Designing an antibody against a bacterial DUF6968 domain

A histidine on a beta strand is the landmark of this site on a bacterial DUF6968 domain-containing protein. Around it lie more strand residues, short loops and the face of a helix. The binder is an antibody Fv.

Target sequence: MSKLAPIPTDFTSIVASREFEIIQSGVLNKLIVQVGMPIQDVETVDGYDWRCPVRIIDGDTIRERRACGVDSFQALHLAMQLIQDEVNQIAAEEGSHVNLFS

Starting design: VH: EVKLVESGGGLVKPGGSLKLSCAASGFTLKDNVVSWVRQTADKRLEWVASIFVNGIILYSGSVKGRFTISRDIARNILYLQMSSLRSEDTAMYYCARLDLKKPAYDHWGQGTLVTVSS VL: DVVVTQTPLSLPVSLGDQASISCRSSEVLNNWFNLTYLEWYLQKPGQSPKLLIYKGSNRAPGVPDRFSGSGSGTDFTLKISRVEAEDLGVYYCFDNPISSPKFGGGTKLEIK

Backbone model:
Amino acid sequence: MSKLAPIPTDFTSIVASREFEIIQSGVLNKLIVQVGMPIQDVETVDGYDWRCPVRIIDGDTIRERRACGVDSFQALHLAMQLIQDEVNQIAAEEGSHVNLFS
Amino acid sequence: EVKLVESGGGLVKPGGSLKLSCAASGFTLKDNVVSWVRQTADKRLEWVASIFVNGIILYSGSVKGRFTISRDIARNILYLQMSSLRSEDTAMYYCARLDLKKPAYDHWGQGTLVTVSS
Amino acid sequence: DVVVTQTPLSLPVSLGDQASISCRSSEVLNNWFNLTYLEWYLQKPGQSPKLLIYKGSNRAPGVPDRFSGSGSGTDFTLKISRVEAEDLGVYYCFDNPISSPKFGGGTKLEIK
Repeated sequence: MSKLAPIPTDFTSIVASREFEIIQSGVLNKLIVQVGMPIQDVETVDGYDWRCPVRIIDGDTIRERRACGVDSFQALHLAMQLIQDEVNQIAAEEGSHVNLFS
Repeated sequence: EVKLVESGGGLVKPGGSLKLSCAASGFTLKDNVVSWVRQTADKRLEWVASIFVNGIILYSGSVKGRFTISRDIARNILYLQMSSLRSEDTAMYYCARLDLKKPAYDHWGQGTLVTVSS
Repeated sequence: DVVVTQTPLSLPVSLGDQASISCRSSEVLNNWFNLTYLEWYLQKPGQSPKLLIYKGSNRAPGVPDRFSGSGSGTDFTLKISRVEAEDLGVYYCFDNPISSPKFGGGTKLEIK
């Protein structure tokens, strides 16, 4: 059925980074989001698509994600949307308070 | 049920020191955020300092290096050690609890008056 | 640093009037995430401040529905639909970023 390689998740060099202050249940931490260099390594039936890696550092927890696109612009655009959605979801949780770090 | 009572205010000379206390009941300081906020005679309010559940401390720039916030978990008392006091530090000092679900300061004490004067 | 500007400084009203108080917090140039946490407090004479509104528009428990908060970004408004004698006092907005929270200068609501 599927003969395609799994989509890679490993991070590349950092292109952009943003830091937030976060409180969850009275505990103050930092939330850091990072975008990596888009890379064309996503196997498809006719060739290779692009991915843009995303790293989310929430205290001691590191999550590596990615967005995929037909070119590097689409992959990057979708990665930025993924970051916005992730931060907004965290901020919407009861007891969460998220600010840009200044 | 939730109650905050400040004490330790008084008259002190410039350059002096004073230690304020905030006795908390109806909740534990171990699991909550309580902050110091002051109000000057012109009615302006100013956040002073916070200590968070994981022990991280933040100070306003106006007091950093001169004031120390601390807590005694066993007695459920928040402290503010004030040093190198200036006339600008004259204010009513409140402690206020951050409700963890809002979050916002939903309970305040009555305050304790600190007067810094020659 | 956060700068919070509150207007007017004094608001004389008749009982039953609508009252409106404005608060402007400083902008963050790169803020894609509308994460400003704005609160409203009332301090009645001889009392400590009391929470009215949190997160811009949510009423604290026990706050009458004649109080409403609105706004987004950097501009926020507190409205009182019908002022009652118990509403008199000084109103403060509070922009509550974690590391640099700031109060507005206050608005005294008083009878004409």

Numbering is sequential along each chain, rather than following an antibody scheme. All structures and changes in binding here are computed, and none is measured. Each step is compared with the parent sequence, the best design up to that point.

What does light-chain P97N do in CDR-L3?

Result: Predicted affinity rises, and the mutation is kept. The proline only grazes target His97 and Asn99, and the asparagine only grazes target Glu21 and Asn99. Such faint contacts do not explain the gain, though removing proline's ring may let the loop settle more comfortably.

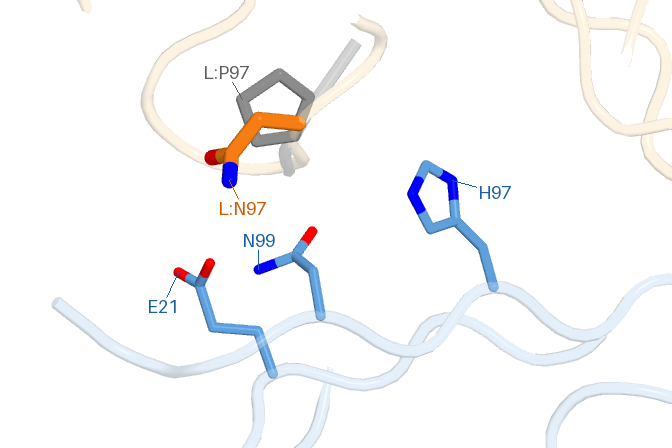
Light-chain P97N, with the old side chain gray, the new one orange, and target Glu21, His97 and Asn99 blue. Dashes in these pictures mark polar contacts in a single prediction; the text counts only contacts that most of the models share.

What about light-chain N96S, next door?

Result: The modelled interaction gets stronger, and serine is carried forward. It gives up asparagine's packing on target His97 but keeps the backbone hydrogen bond to it. Light-chain Lys55 gains a bond to the backbone of target Ser96, and light-chain Ser99 regains a backbone bond to target Glu21. The smaller residue may let its neighbors seat better.

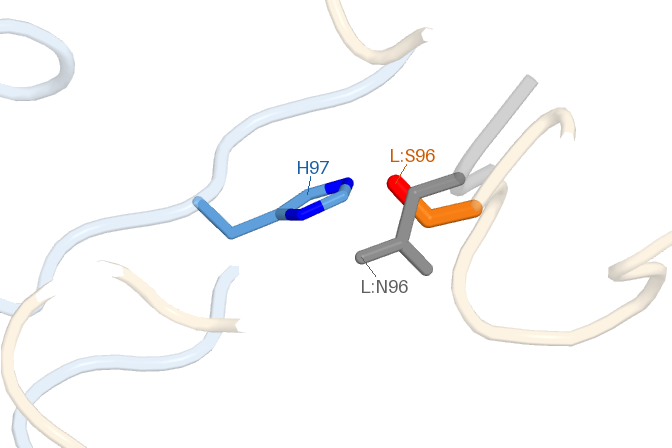
Light-chain N96S beside target His97.

How does light-chain Y37W fare in CDR-L1?

Result: It is predicted to be neutral, so tyrosine stays. Tyr37 packs on target His97 and Val98 and hydrogen-bonds to the Val98 backbone. Tryptophan loses that bond and rests on target His97 and Asn99, while light-chain Leu35 reaches target Phe20. New packing may offset the lost bond.

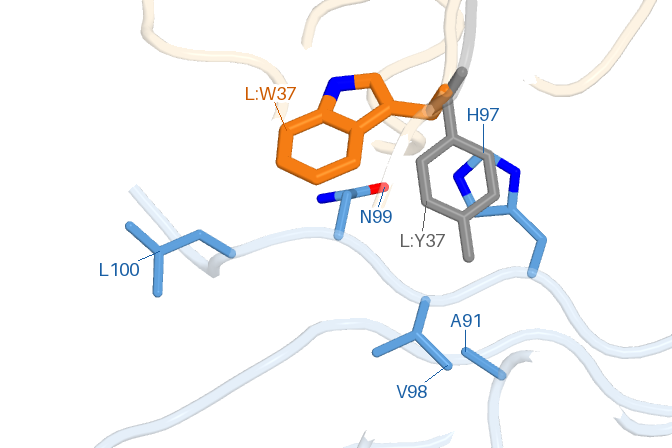
Light-chain Y37W with target His97, Val98 and Asn99.

What happens with heavy-chain L100V in CDR-H3?

Result: Predicted affinity holds steady, and the parent sequence stands. Leucine and the shorter valine both lean on target Ser25, a small polar loop residue that offers little hydrophobic surface to bury.

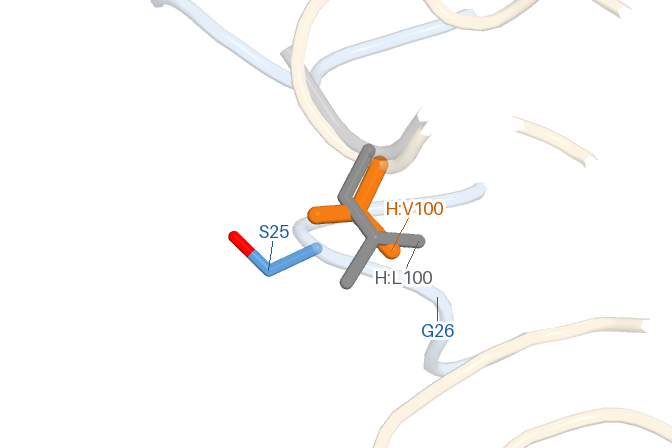
Heavy-chain L100V near target Ser25 and Gly26.

How does light-chain S99T affect CDR-L3?

Result: The variant is a poorer predicted binder and is dropped. Ser99 hydrogen-bonds to target Glu21 through its backbone and its side chain, whereas threonine merely packs there. Threonine also has a hydroxyl, but its extra methyl may spoil the geometry.

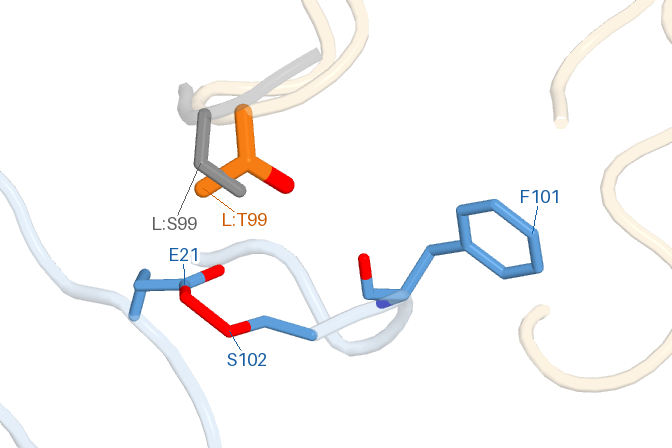
Light-chain S99T with target Glu21, Phe101 and Ser102.

What comes of light-chain W32Y in CDR-L1?

Result: The modelled interaction is about as strong as before, and the mutation is not kept. Tryptophan packs on Met80 and Gln84 of the target helix. Tyrosine loses the Gln84 packing but retains the Met80 contact and the backbone hydrogen bond to Gln84, so the smaller ring seems sufficient.

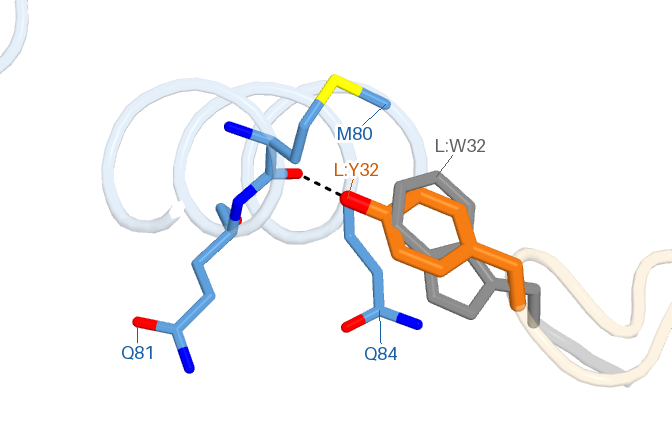
Light-chain W32Y with target Met80, Gln81 and Gln84.

And heavy-chain L100I?

Result: This mutation is predicted to be neutral, and leucine remains. Isoleucine touches target Ser25 just as leucine and valine do, suggesting that the exact aliphatic shape matters little here.

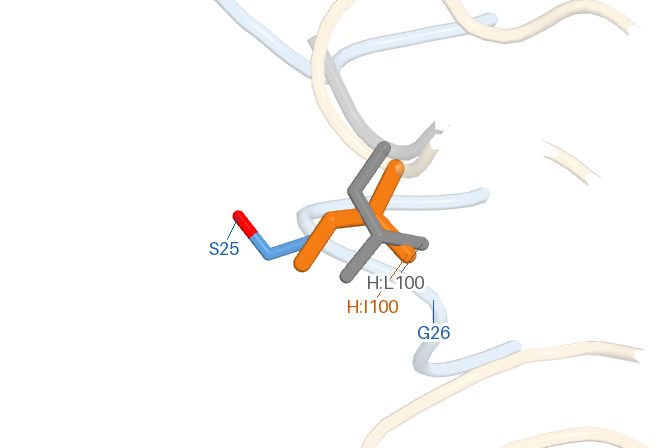
Heavy-chain L100I near target Ser25 and Gly26.

What does light-chain S99H bring?

Result: Predicted affinity falls, so serine stays. Histidine still makes a side-chain hydrogen bond to target Glu21, and it packs on Glu21 and Phe101. The backbone bond disappears, however, as it does with threonine, and the added packing apparently cannot replace it.

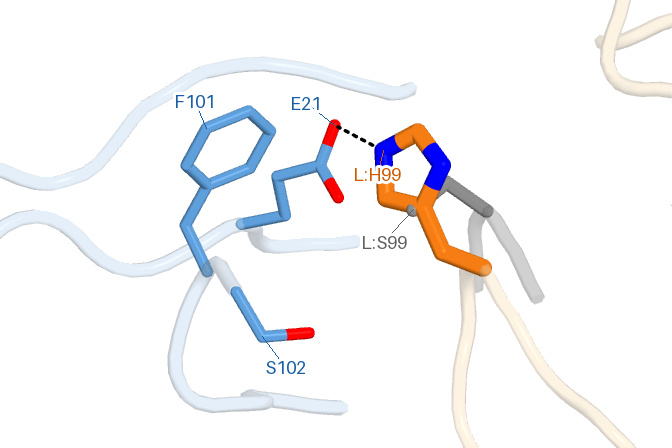
Light-chain S99H with target Glu21, Phe101 and Ser102.

What if light-chain Y37R and S99H come together?

Result: The modelled interaction gets much weaker, and both are discarded. His99 behaves as before. Arg37 touches target His97 but loses tyrosine's packing and hydrogen bond at target Val98, while light-chain Phe33 slips off target Arg18 and Gln84. The drop exceeds that of S99H alone, so arginine probably adds to the cost. Since tryptophan also loses the bond without penalty, the missing aromatic ring or the new charge is a likelier cause.

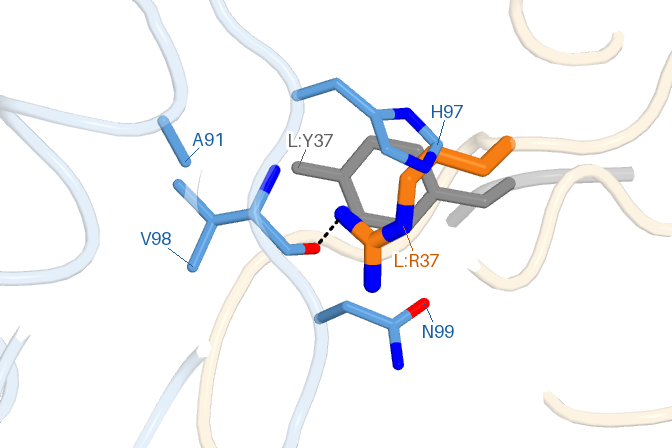
Light-chain Y37R with target His97, Val98 and Asn99.

How does CDR-L3 respond to light-chain I98Y?

Result: Predicted affinity falls sharply, and isoleucine is retained. Ile98 nestles among target Glu21, Ile22, Ile23, Leu28, His97 and Asn99, with a backbone hydrogen bond to Asn99. Tyrosine keeps only the packing on Ile23 and His97, and light-chain Ser99 loses its backbone bond to target Glu21. The long, flat ring probably cannot fit where the compact isoleucine sits.

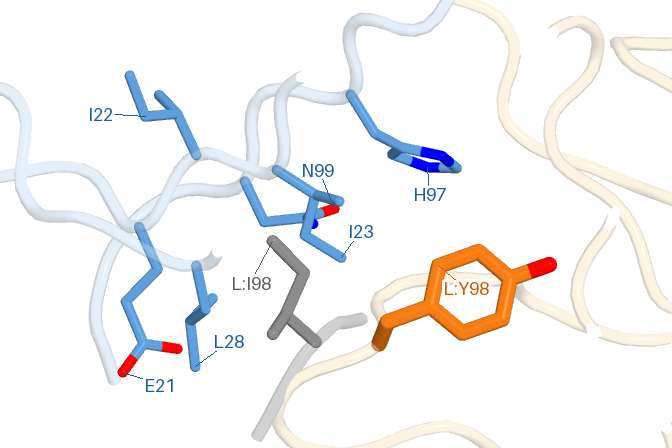
Light-chain I98Y among target Glu21, Ile22, Ile23, Leu28, His97 and Asn99.

What is the effect of heavy-chain L58W in CDR-H2?

Result: It is predicted to be deleterious and is set aside. Leu58 joins heavy-chain Phe52 and Ile56 in a hydrophobic cluster around target Leu28. Tryptophan touches target Phe101 instead, perhaps because it is too bulky for that cluster.

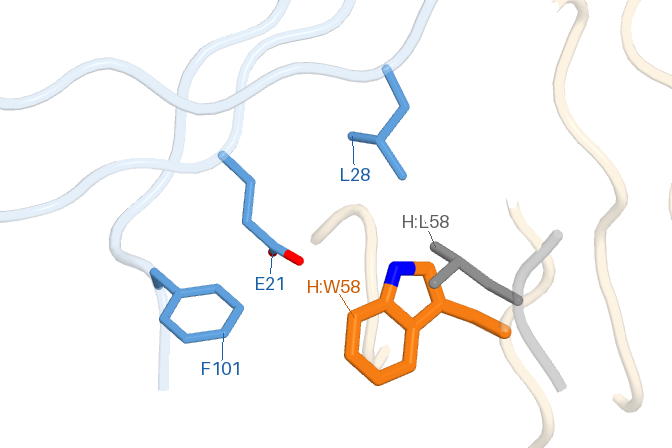
Heavy-chain L58W with target Glu21, Leu28 and Phe101.

How do heavy-chain L58F and light-chain L35F fare as a pair?

Result: This is a far poorer predicted binder, and the parent sequence is unchanged. Phe58 keeps the contact with target Leu28, while position 35 trades target Val98 for Ala91 and Ala92 on the helix. Light-chain Trp32 gains target Phe20 and Ile83, but light-chain Phe33 loses target Arg18 and Gln84, and light-chain Lys55 loses its bond to target Ser96. The shift in CDR-L1 hints at crowding, though neither mutation is tested alone.

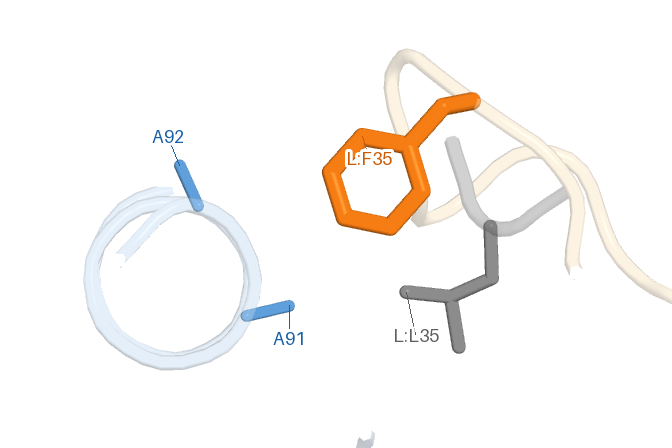
Light-chain L35F near target Ala91 and Ala92, with the old binder laid onto the new pose.

What does light-chain S99Y do?

Result: The modelled interaction weakens, so serine stays again. Tyrosine packs on target Glu21 without any hydrogen bond to it. Its hydroxyl lies much farther from the backbone than serine's and is presumably no substitute.

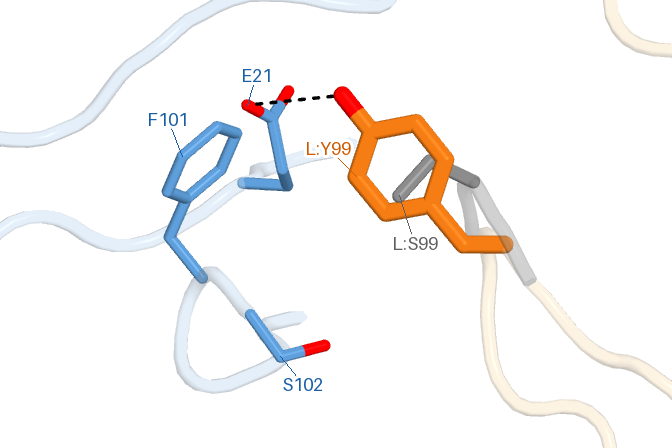
Light-chain S99Y with target Glu21, Phe101 and Ser102.

What follows from combining light-chain W32Y and F33I?

Result: The variant is a better predicted binder and becomes the parent sequence. Phe33 spreads over target Arg18, Phe20, Ile83, Gln84 and Val87, whereas Ile33 touches only Phe20. Tyr32 leaves target Met80 to pack on Phe20, Gln84 and Val87, hydrogen-bonding to Gln84 and Asn88. Light-chain Asn34 gains a backbone bond to target Asn88 and light-chain Leu35 meets target Ala91, although the light-chain Lys55 bond is lost.

Because W32Y alone is predicted to be neutral, the gain appears to need F33I, whether by itself or in partnership. The smaller isoleucine may free the space that tyrosine takes up.

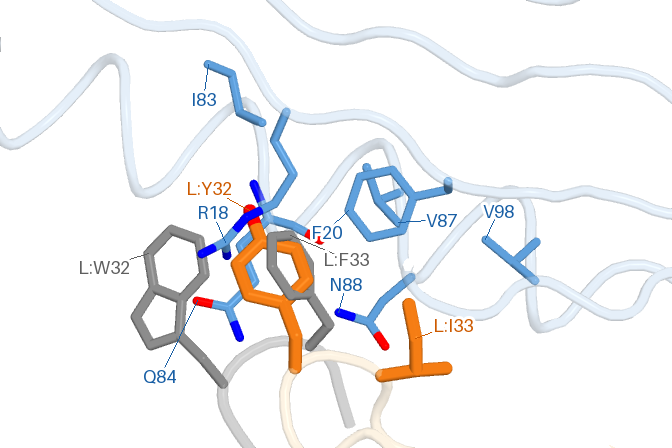
Light-chain W32Y and F33I with target Arg18, Phe20, Ile83, Gln84, Val87 and Asn88.

What happens when heavy-chain F52H accompanies heavy-chain L58G?

Result: Predicted affinity falls steeply, and neither is kept. In the parent sequence, Phe52 covers target Ile23 and Leu28, and Leu58 also touches Leu28. The variant cannot be placed reliably on the target, so its contacts are unknown. A more polar ring and a deleted side chain plausibly undo the hydrophobic cluster, but their effects cannot be separated.

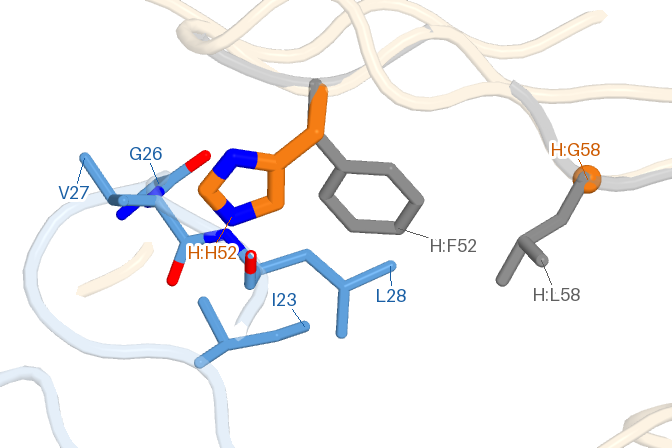
Heavy-chain F52H and L58G near target Ile23 and Leu28, with the variant laid onto the earlier design's pose.

How does light-chain S99Q compare?

Result: It is predicted to be deleterious, and serine remains. Like histidine, glutamine packs on target Glu21 and bonds to it through the side chain but loses the backbone bond. Light-chain Tyr37 also stops packing on target Val98. Every replacement tried at position 99 is larger than serine and lacks that backbone bond, suggesting that small size allows the close approach.

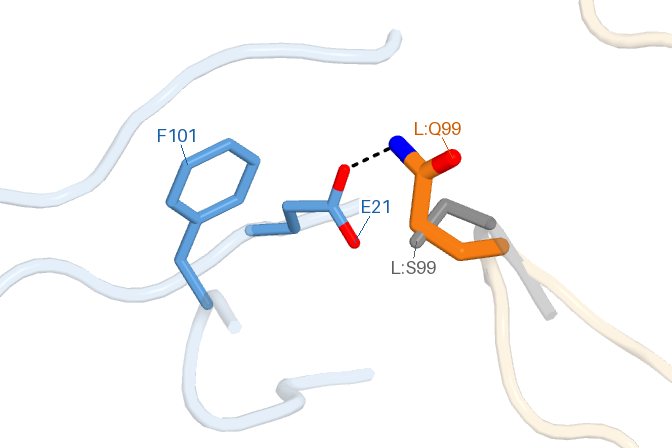
Light-chain S99Q with target Glu21 and Phe101.

The best design overall carries light-chain W32Y, F33I, N96S and P97N, with the heavy chain unchanged. It is a far better predicted binder than the starting design, and its interface is modelled with confidence.

Final design: VH: EVKLVESGGGLVKPGGSLKLSCAASGFTLKDNVVSWVRQTADKRLEWVASIFVNGIILYSGSVKGRFTISRDIARNILYLQMSSLRSEDTAMYYCARLDLKKPAYDHWGQGTLVTVSS VL: DVVVTQTPLSLPVSLGDQASISCRSSEVLNNYINLTYLEWYLQKPGQSPKLLIYKGSNRAPGVPDRFSGSGSGTDFTLKISRVEAEDLGVYYCFDSNISSPKFGGGTKLEIK

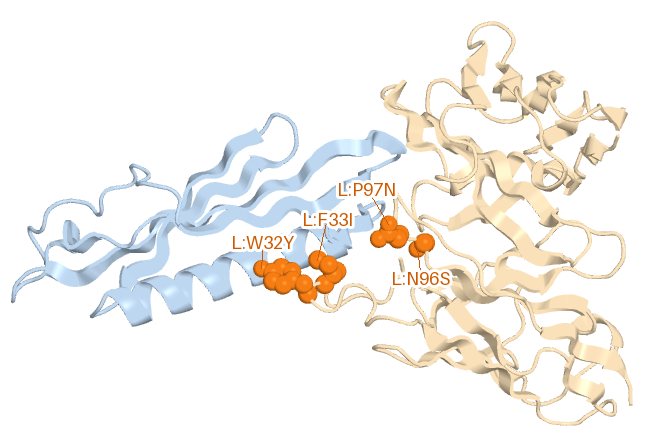
The whole final complex, with the target pale blue, the binder pale orange and the side chains that differ from the start as orange spheres.

So what does this target want from a binder? Along its strands, the predictions favor compact CDR-L3 residues that allow backbone hydrogen bonds: light-chain Ser96 at target His97, light-chain Ile98 between target Ile23 and Asn99, and light-chain Ser99 at target Glu21. They prefer asparagine to proline at light-chain 97, and an aromatic ring at light-chain 37 against target His97. At target Phe20 and the helix bearing Gln84, Val87 and Asn88, they favor light-chain Tyr32 paired with Ile33.

Target Leu28 appears to want the hydrophobic cover of heavy-chain Phe52, Ile56 and Leu58, while heavy-chain 100 accepts leucine, valine or isoleucine. The predictions argue against tyrosine at light-chain 98, larger residues at light-chain 99, tryptophan at heavy-chain 58 and probably arginine at light-chain 37. They also disfavor heavy-chain L58F with light-chain L35F, and heavy-chain F52H with L58G, each judged only as a pair.